An aspartate on one of the target's strands offers its backbone to a nanobody, which pairs with it through its CDR2 loop. The target is a SnoaL-like domain-containing protein from Actinopolyspora.

Target sequence: MDELTKLVERLREGFAAADPEILAELWAGDEDGLVYLAGERARPLRTRDEIARYYRQALDPVGSVDTAEVTDQLVEAGEEWGRAFFRFRFAGRDEASGERFDVDVRISIFAQIRDDRWVLVHYHESSPGPL

Starting nanobody: QVQLVESGGGLVQAGGSLRLSCAASGFEGEIYREGWYRQAPGKEREFVAAIRNFMGFIYYADSVKGRFTISRDNAKNTVYLQMNSLKPEDTAVYYCAVSTSYSIRSPDSDTYWGQGTQVTVSS

Folding the sequences together gives this model.
């Protein structure tokens, strides 16, 4: 399993655990020009702190995850950079309310090597359009 | 000032459709969650559907899943509830609700409510 495929698996694992700290640790530093564009937001997040806060607000209410699936994966990596595209299904229930959530998105990421680690610099998601 | 303006309620035959709208204005910070609740006479207010504005989580009560669709138009700052295959038991006052924060201990502490719009489904 190449390093970028391992990075996508770590993303999946962080969501499966509903653990904002696992996810935030995958990101590069602010100086690397971070972009996190979530499908529901008008503007991208641009710093580690913004991304970490976003993960906490999204995931702290989660009580259980029953689906965290990567499909349709395409990975292309060079020696110092790479990208992946995949579909991501994420579903579970909130702890306090017991209410069920469901997310089905398409994700593009870019990653680079920093300090001998592959780290995220770009995450873009979209939902299927009406057409 | 925070305002929630609901519209789209009315009288419809069973099996019909309605589309509710909730326009939100006056919020200074980020909106955490937007959604719909309903209250039938003599019953407690119950959850219907919501969107969480972090990762786009979409929630439905079991009683409406597959029949109702919640969506958001960011350009109009409006949340919609498309209600299809309506049943007499869907008759209720429908309330728009907006939350500006989440707390595990008090999940509803910062929730704002609209005035409600009546939905009546005749048999």
């Amino acid at each position: 399993m190449d390093e970028l495929t391992k990075l996508v698996e770590r993303l999946r694992e962080g969501f499966a655990a509903a653990d904002p700290e696992i996810l935030a640790e995958l990101w590069a530093g602010d100086e690397d020009g971070l972009v996190y564009l979530a499908g529901e937001r008008a503007r991208p997040l641009r710093t580690r702190d913004e991304i970490a806060r976003y993960y906490r607000q999204a995931l702290d209410p989660v009580g259980s995850v029953d689906t965290a699936e990567v499909t349709d994966q395409l990975v292309e990596a060079g020696e110092e950079w790479g990208r992946a595209f995949f579909r991501f299904r994420f579903a579970g229930r909130d702890e306090a309310s017991g209410e069920r959530f469901d997310v089905d998105v398409r994700i593009s990421i870019f990653a680079q090597i920093r300090d001998d680690r592959w780290v995220l610099v770009h995450y873009h998601e979209s939902s299927p359009g009406p057409l | 000032q925070v305002q929630l303006v609901e519209s789209g309620g009315g009288l419809v035959q069973a099996g019909g459709s309605l589309r509710l709208s909730c326009a939100a204005s006056g919020f200074e910070g980020e909106i955490y969650r937007e959604g719909w609740y309903r209250q039938a006479p003599g019953k407690e207010r119950e959850f219907v559907a919501a969107i969480r504005n972090f990762m786009g989580f979409i929630y439905y009560a079991d009683s409406v899943k597959g029949r109702f669709t919640i969506s958001r138009d960011n350009a109009k700052n409006t949340v919609y509830l498309q209600m299809n295959s309506l049943k007499p038991e869907d008759t209720a006052v429908y309330y728009c609700a907006v939350s500006t924060s989440y707390s595990i201990r008090s999940p509803d502490s910062d929730t704002y409510w609209g005035q409600g719009t009546q939905v009546t489904v005749s048999s």

All structures here are modelled, and every effect on binding is a computed judgement of the predicted interface, with nothing measured. Numbering runs sequentially along each chain and follows no antibody scheme. Replacements are always in the nanobody, and each mutant is compared with the parent sequence, the best design so far.

The first mutant combines N53D and F54W in CDR2. Asn53 makes a backbone hydrogen bond with target Arg41, while Phe54 rests on the target's helical Tyr54, Gln57 and Ala58. The pair is inferior by the score. No reliable pose emerges, so the added charge and the larger ring are both suspects.

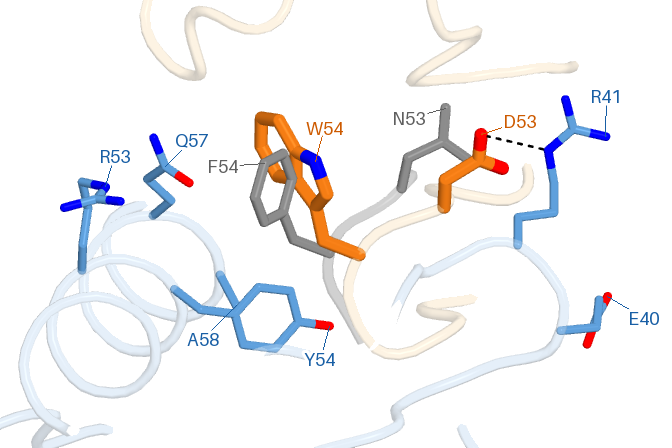
N53D and F54W near target Arg41, Tyr54, Gln57 and Ala58, with old side chains gray, new ones orange and target residues blue. Throughout, dashed lines are the polar contacts of just the one model drawn; only those that persist from model to model count as bonds in the text.

F57K replaces a CDR2 ring that lies against target Val62, Phe90, Phe101 and Val103. The score rates this mutant inferior, and its placement is uncertain. In this parent sequence, a charged, flexible chain may be a poor substitute on so hydrophobic a patch.

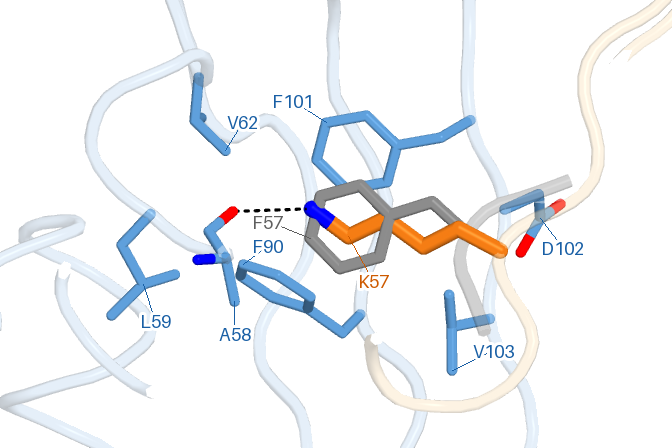
F57K beside target Val62, Phe90, Phe101 and Val103.

F57Y adds a hydroxyl to the same ring, while Y102V shrinks a CDR3 residue touching target Pro61. Again the result is inferior, without a dependable pose. Burying the hydroxyl or losing the proline contact could be responsible.

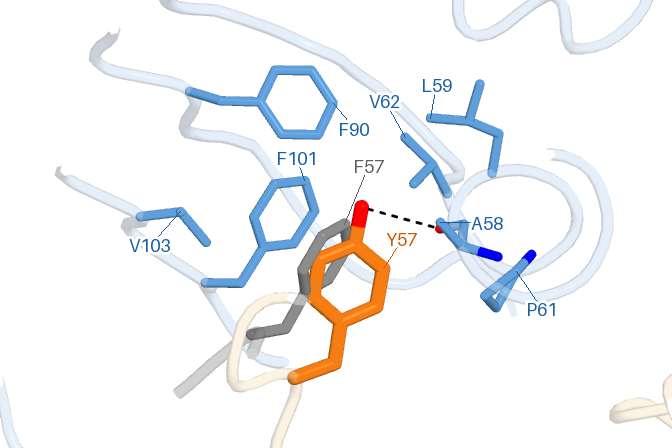
F57Y among target Pro61, Val62, Phe90 and Phe101.

G56N and I58T alter two CDR2 residues that bind through their backbones, Gly56 to target Glu40 and Ile58 to target Asp102. This mutant is superior by the score and becomes the parent sequence. Thr58 keeps the backbone pairing and adds a hydrogen bond to the Asp102 backbone, whereas Asn56 only grazes the target. Nanobody Asn53 and Asn74 now lean on Glu40, though Tyr32, Phe47 and Arg52 lose contacts. The threonine hydroxyl plausibly helps, but its share is not isolated.

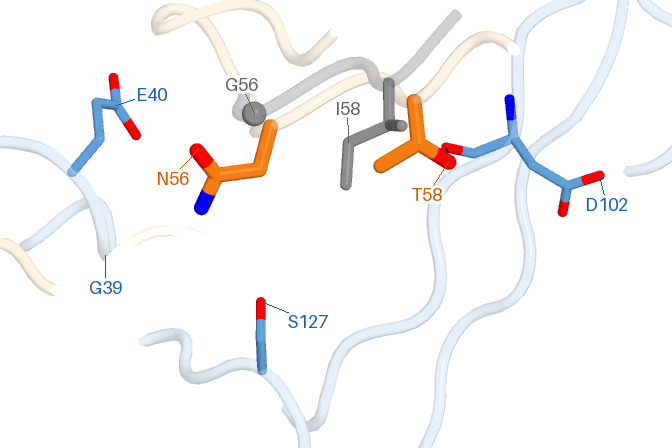
G56N and I58T with target Gly39, Glu40, Asp102 and Ser127.

R33Y removes a CDR1 salt bridge to target Glu99, and T58V removes the hydroxyl beside target Asp102. Together they prove far inferior. The model finds no convincing pose, perhaps because two polar attachments go at once.

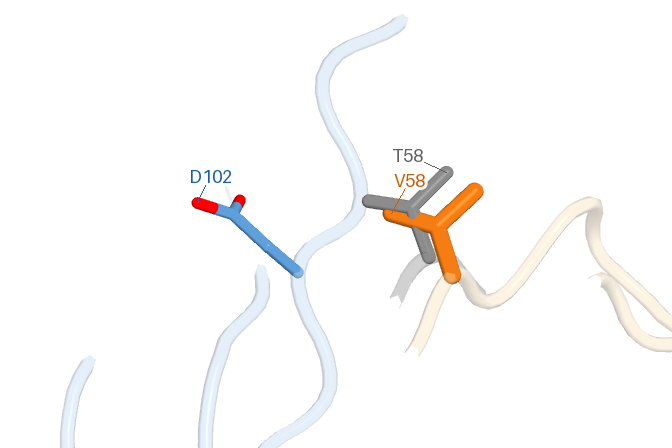
T58V next to target Asp102.

R33L changes only the arginine that pairs with target Glu99. By the score it is far inferior, with no trustworthy pose. Leucine, like tyrosine, cannot complement the glutamate's charge, which suggests that the salt bridge matters.

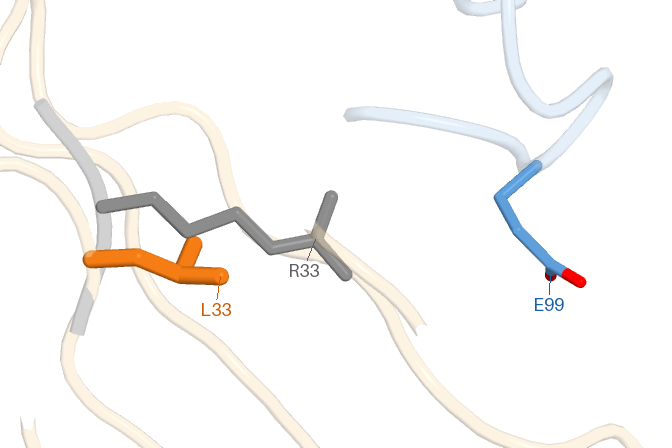
R33L facing target Glu99.

E30A takes away a CDR1 salt bridge to target Arg41, while T58H puts a ring at the pairing with target Asp102. A far inferior mutant results. With its position unresolved, lost charge cannot be separated from possible crowding at the strand.

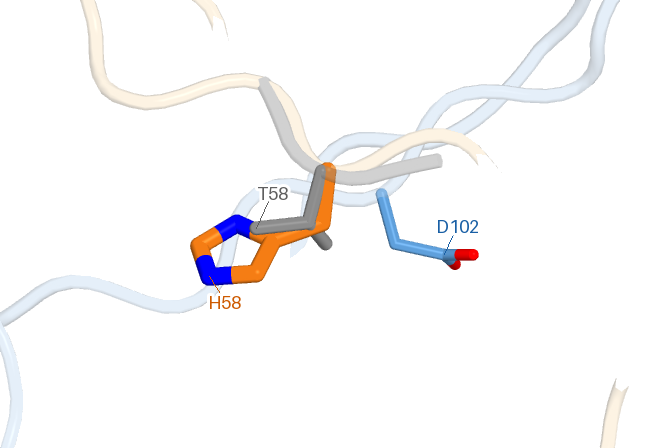
T58H alongside target Asp102.

N53L and Y59D come next. Asn53 touches target Glu40, and CDR2 Tyr59 hydrogen-bonds to target Asp94 while covering it, Glu99, Arg100 and Phe101. The score places the pair far below the parent sequence. No firm pose is available, but an aspartate near two target acids would be expected to repel them.

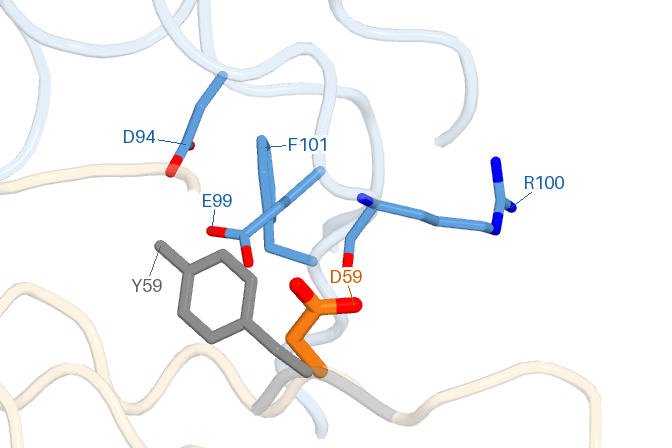
Y59D, laid onto the parent sequence's pose, near target Asp94, Glu99, Arg100 and Phe101.

F54P replaces the ring resting on target Tyr54, Gln57 and Ala58. It comes out superior and is carried forward. Proline touches the same residues, while nanobody Arg52 regains target Pro61 and Phe57 reaches target Ala58. A compact, rigid residue may let the loop settle closer to the helix.

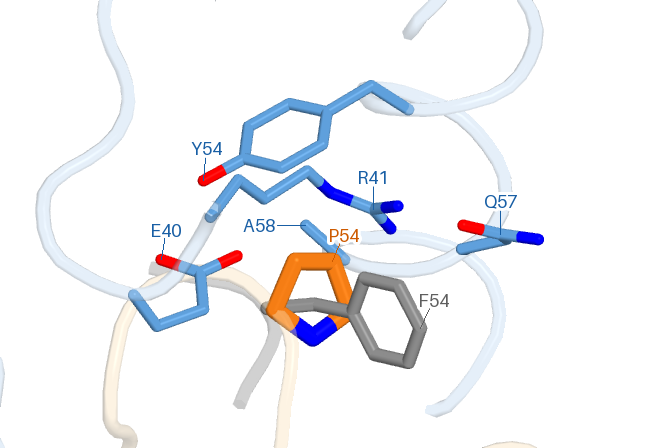
F54P against target Tyr54, Gln57 and Ala58.

Y59Q changes the tyrosine bonded to target Asp94, and I104T changes a CDR3 residue that just brushes target Ala96. This combination is inferior by the score. Gln59 retains the hydrogen bond but no longer packs against Asp94 or Glu99. Thr104 meets target Pro61 and nanobody Arg52 forms a salt bridge with Asp94, but these gains may not repay the loss of a broad ring.

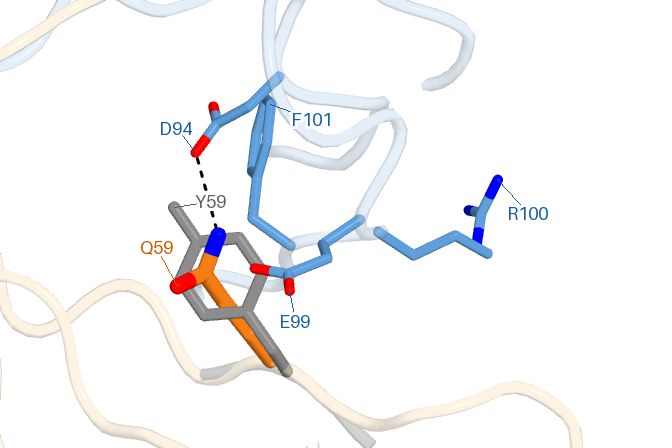
Y59Q with target Asp94, Glu99, Arg100 and Phe101.

E34M alters a CDR1 residue with no lasting target contact, and I104Y enlarges the isoleucine near target Ala96. The mutant scores as superior, and both replacements enter the parent sequence. Tyr104 spans target Pro61 and Ala96, while Met34 stays clear of the target. The ring's reach is the likelier explanation, although an indirect effect of Met34 remains possible.

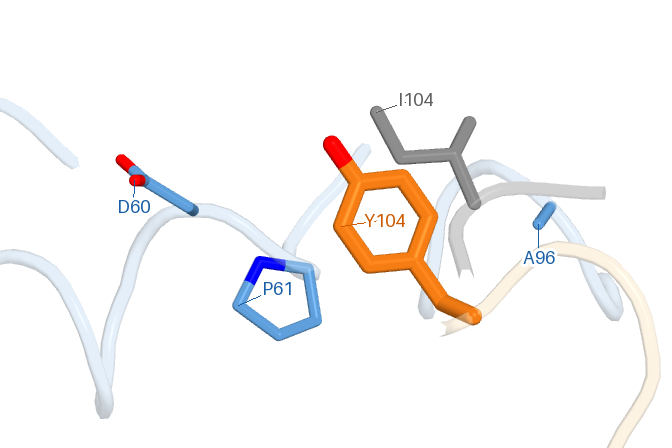
I104Y near target Asp60, Pro61 and Ala96.

R52S shortens a CDR2 arginine that hydrogen-bonds to the backbone of target Ala58 and lies on Pro61. The outcome is far inferior. Serine holds no steady contact, and the nanobody also loses the Glu30 salt bridge, the Tyr59 hydrogen bond and the touch of Phe57 on target Ala58. The long arginine apparently helps position its neighbours.

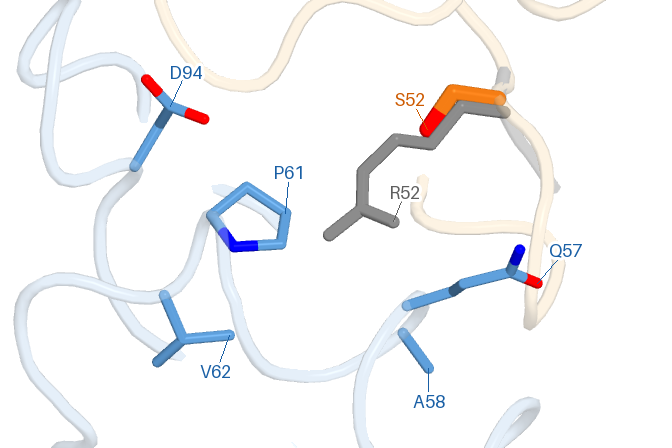
R52S near target Ala58, Pro61 and Asp94.

M55F replaces a CDR2 methionine nestled against target Phe15, Tyr54 and Ala58, with backbone hydrogen bonds to Glu40 and Tyr54. By the score, phenylalanine is inferior. It keeps Phe15 and reaches target Val103 and Glu125, but gives up the other contacts, including the hydrogen bonds. This recess seems to suit a flexible chain better than a rigid ring.

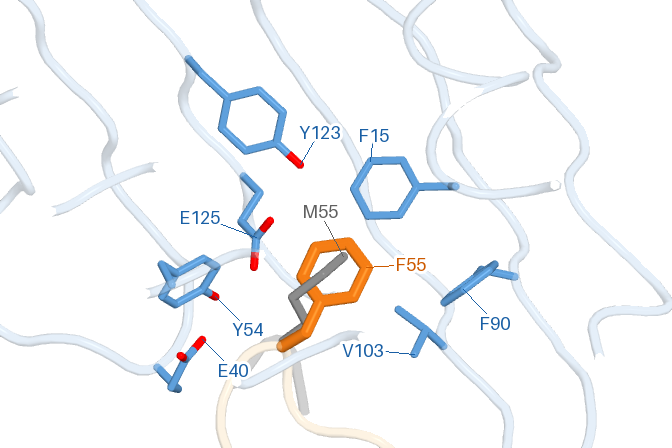
M55F among target Phe15, Tyr54, Val103 and Glu125.

F57R replaces the ring on target Ala58, Val62, Phe90, Phe101 and Val103, and S106L changes a CDR3 residue without stable target contact. This mutant is far inferior. Arg57 bonds to the Ala58 backbone but leaves Val62 and Phe90, and Leu106 finds no partner. Nanobody Arg33 and Arg52 lose their contacts, so the bulky cation may disturb the nearby arginines.

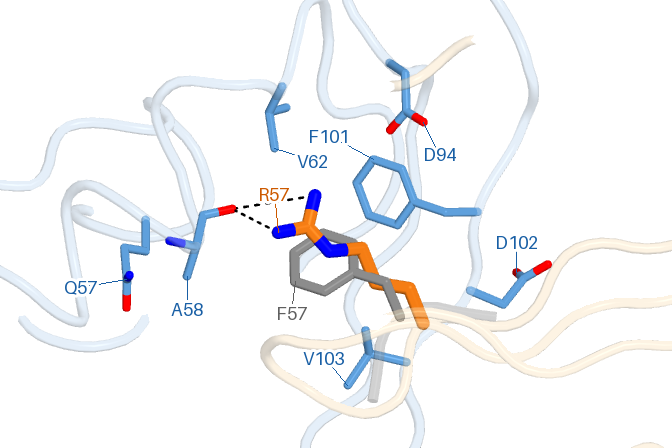
F57R with target Ala58, Val62, Phe101 and Val103.

R52K and Y59L change the arginine on target Ala58 and Pro61 and the tyrosine on target Asp94. The pair ranks as far inferior and cannot be placed reliably. Lysine preserves charge but not arginine's hydrogen-bonding geometry, and leucine lacks both ring and hydroxyl, so either could contribute.

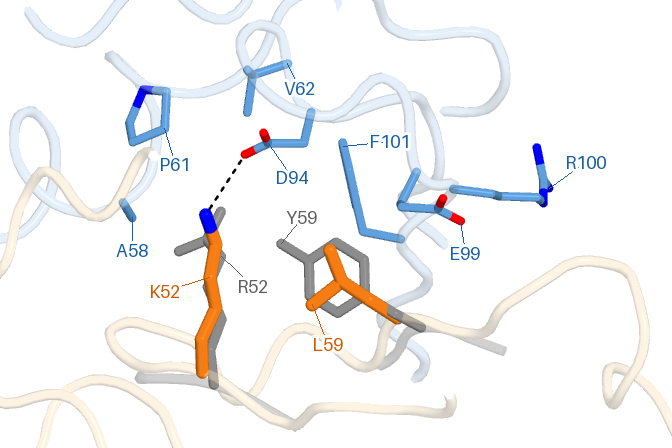
R52K and Y59L near target Ala58, Pro61, Asp94 and Phe101.

P54E and F57R put charges in place of the proline on the target's helix and the ring on its hydrophobic patch. The score marks them far inferior. No credible pose remains, though a glutamate near target Glu40 could be unfavorable, as could the arginine.

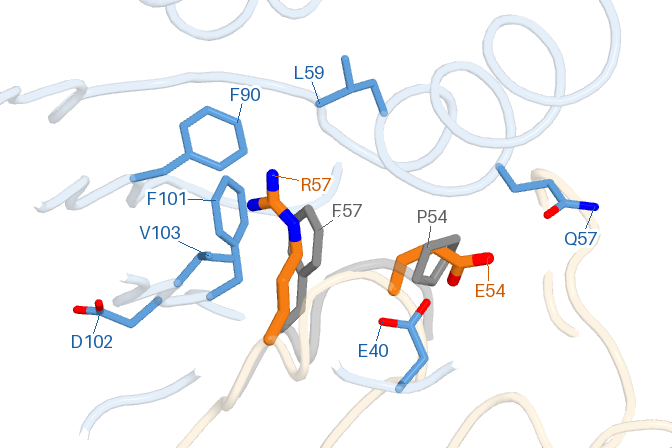
P54E and F57R, laid onto the parent sequence's pose, near target Glu40, Gln57, Phe90 and Phe101.

Y59F removes the hydroxyl bonded to target Asp94, while Y102N replaces a ring that now touches target Gln57. The mutant turns out inferior. Phe59 preserves the packing without the hydrogen bond, and Asn102 has no steady contact. Either loss may matter, even though nanobody Arg52 gains a salt bridge to Asp94.

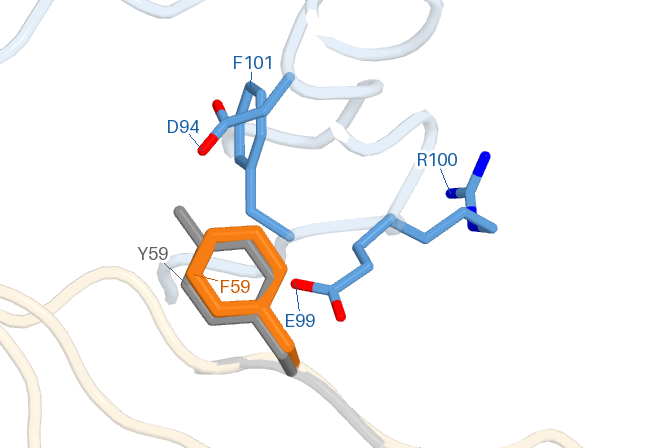
Y59F over target Asp94, Glu99, Arg100 and Phe101.

F57K returns with Y102P, replacing the rings on the hydrophobic patch and on target Gln57. The combination is superior by the score and is kept. Lys57 bonds to the backbone of target Ala58 and lies along Phe101 and Val103, while Pro102 makes no lasting contact. Nanobody Met55 reaches target Phe90, Lys65 forms a salt bridge with Asp102, and Tyr104 meets Asp94, although Glu30 and Arg52 lose their contacts. Since F57K alone was inferior earlier, its value probably depends on Pro102 or the intervening replacements.

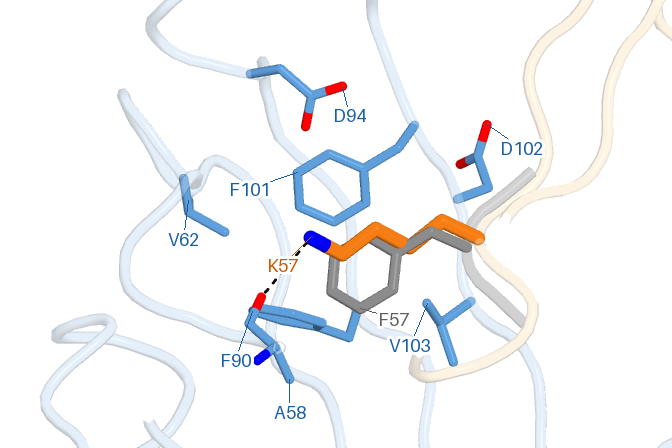
F57K with target Ala58, Phe90, Phe101 and Val103.

This mutant is the best overall, carrying E34M, F54P, G56N, F57K, I58T, Y102P and I104Y. It is far superior to the start by the score, and its interface is predicted with confidence.

Final nanobody: QVQLVESGGGLVQAGGSLRLSCAASGFEGEIYRMGWYRQAPGKEREFVAAIRNPMNKTYYADSVKGRFTISRDNAKNTVYLQMNSLKPEDTAVYYCAVSTSPSYRSPDSDTYWGQGTQVTVSS

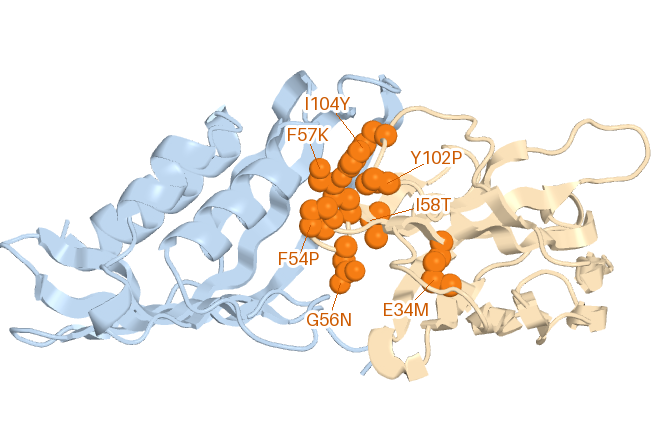
The final complex, with the target pale blue, the nanobody pale orange and the changed side chains as orange spheres.

The predictions favor an interface centred on CDR2. They call for compact proline at nanobody position 54 against the target's helix, flexible methionine at 55 beside target Phe15, threonine at 58 pairing with target Asp102, and tyrosine at 59 supplying both ring and hydroxyl at target Asp94. Around this core, they favor Arg33 opposite target Glu99 and a tyrosine at 104 reaching target Pro61, though the evidence for positions 58, 59 and 104 comes from paired replacements.

Position 57 needs a nonpolar surface for target Phe101 and Val103, supplied by phenylalanine or, in the final context, the stem of lysine. Arg52 is best retained, although its contacts fade in the final model. The predictions discourage neutralizing position 33, shortening 52 and placing phenylalanine at 55, and, less directly, arginine at 57 or acids at 53, 54 and 59.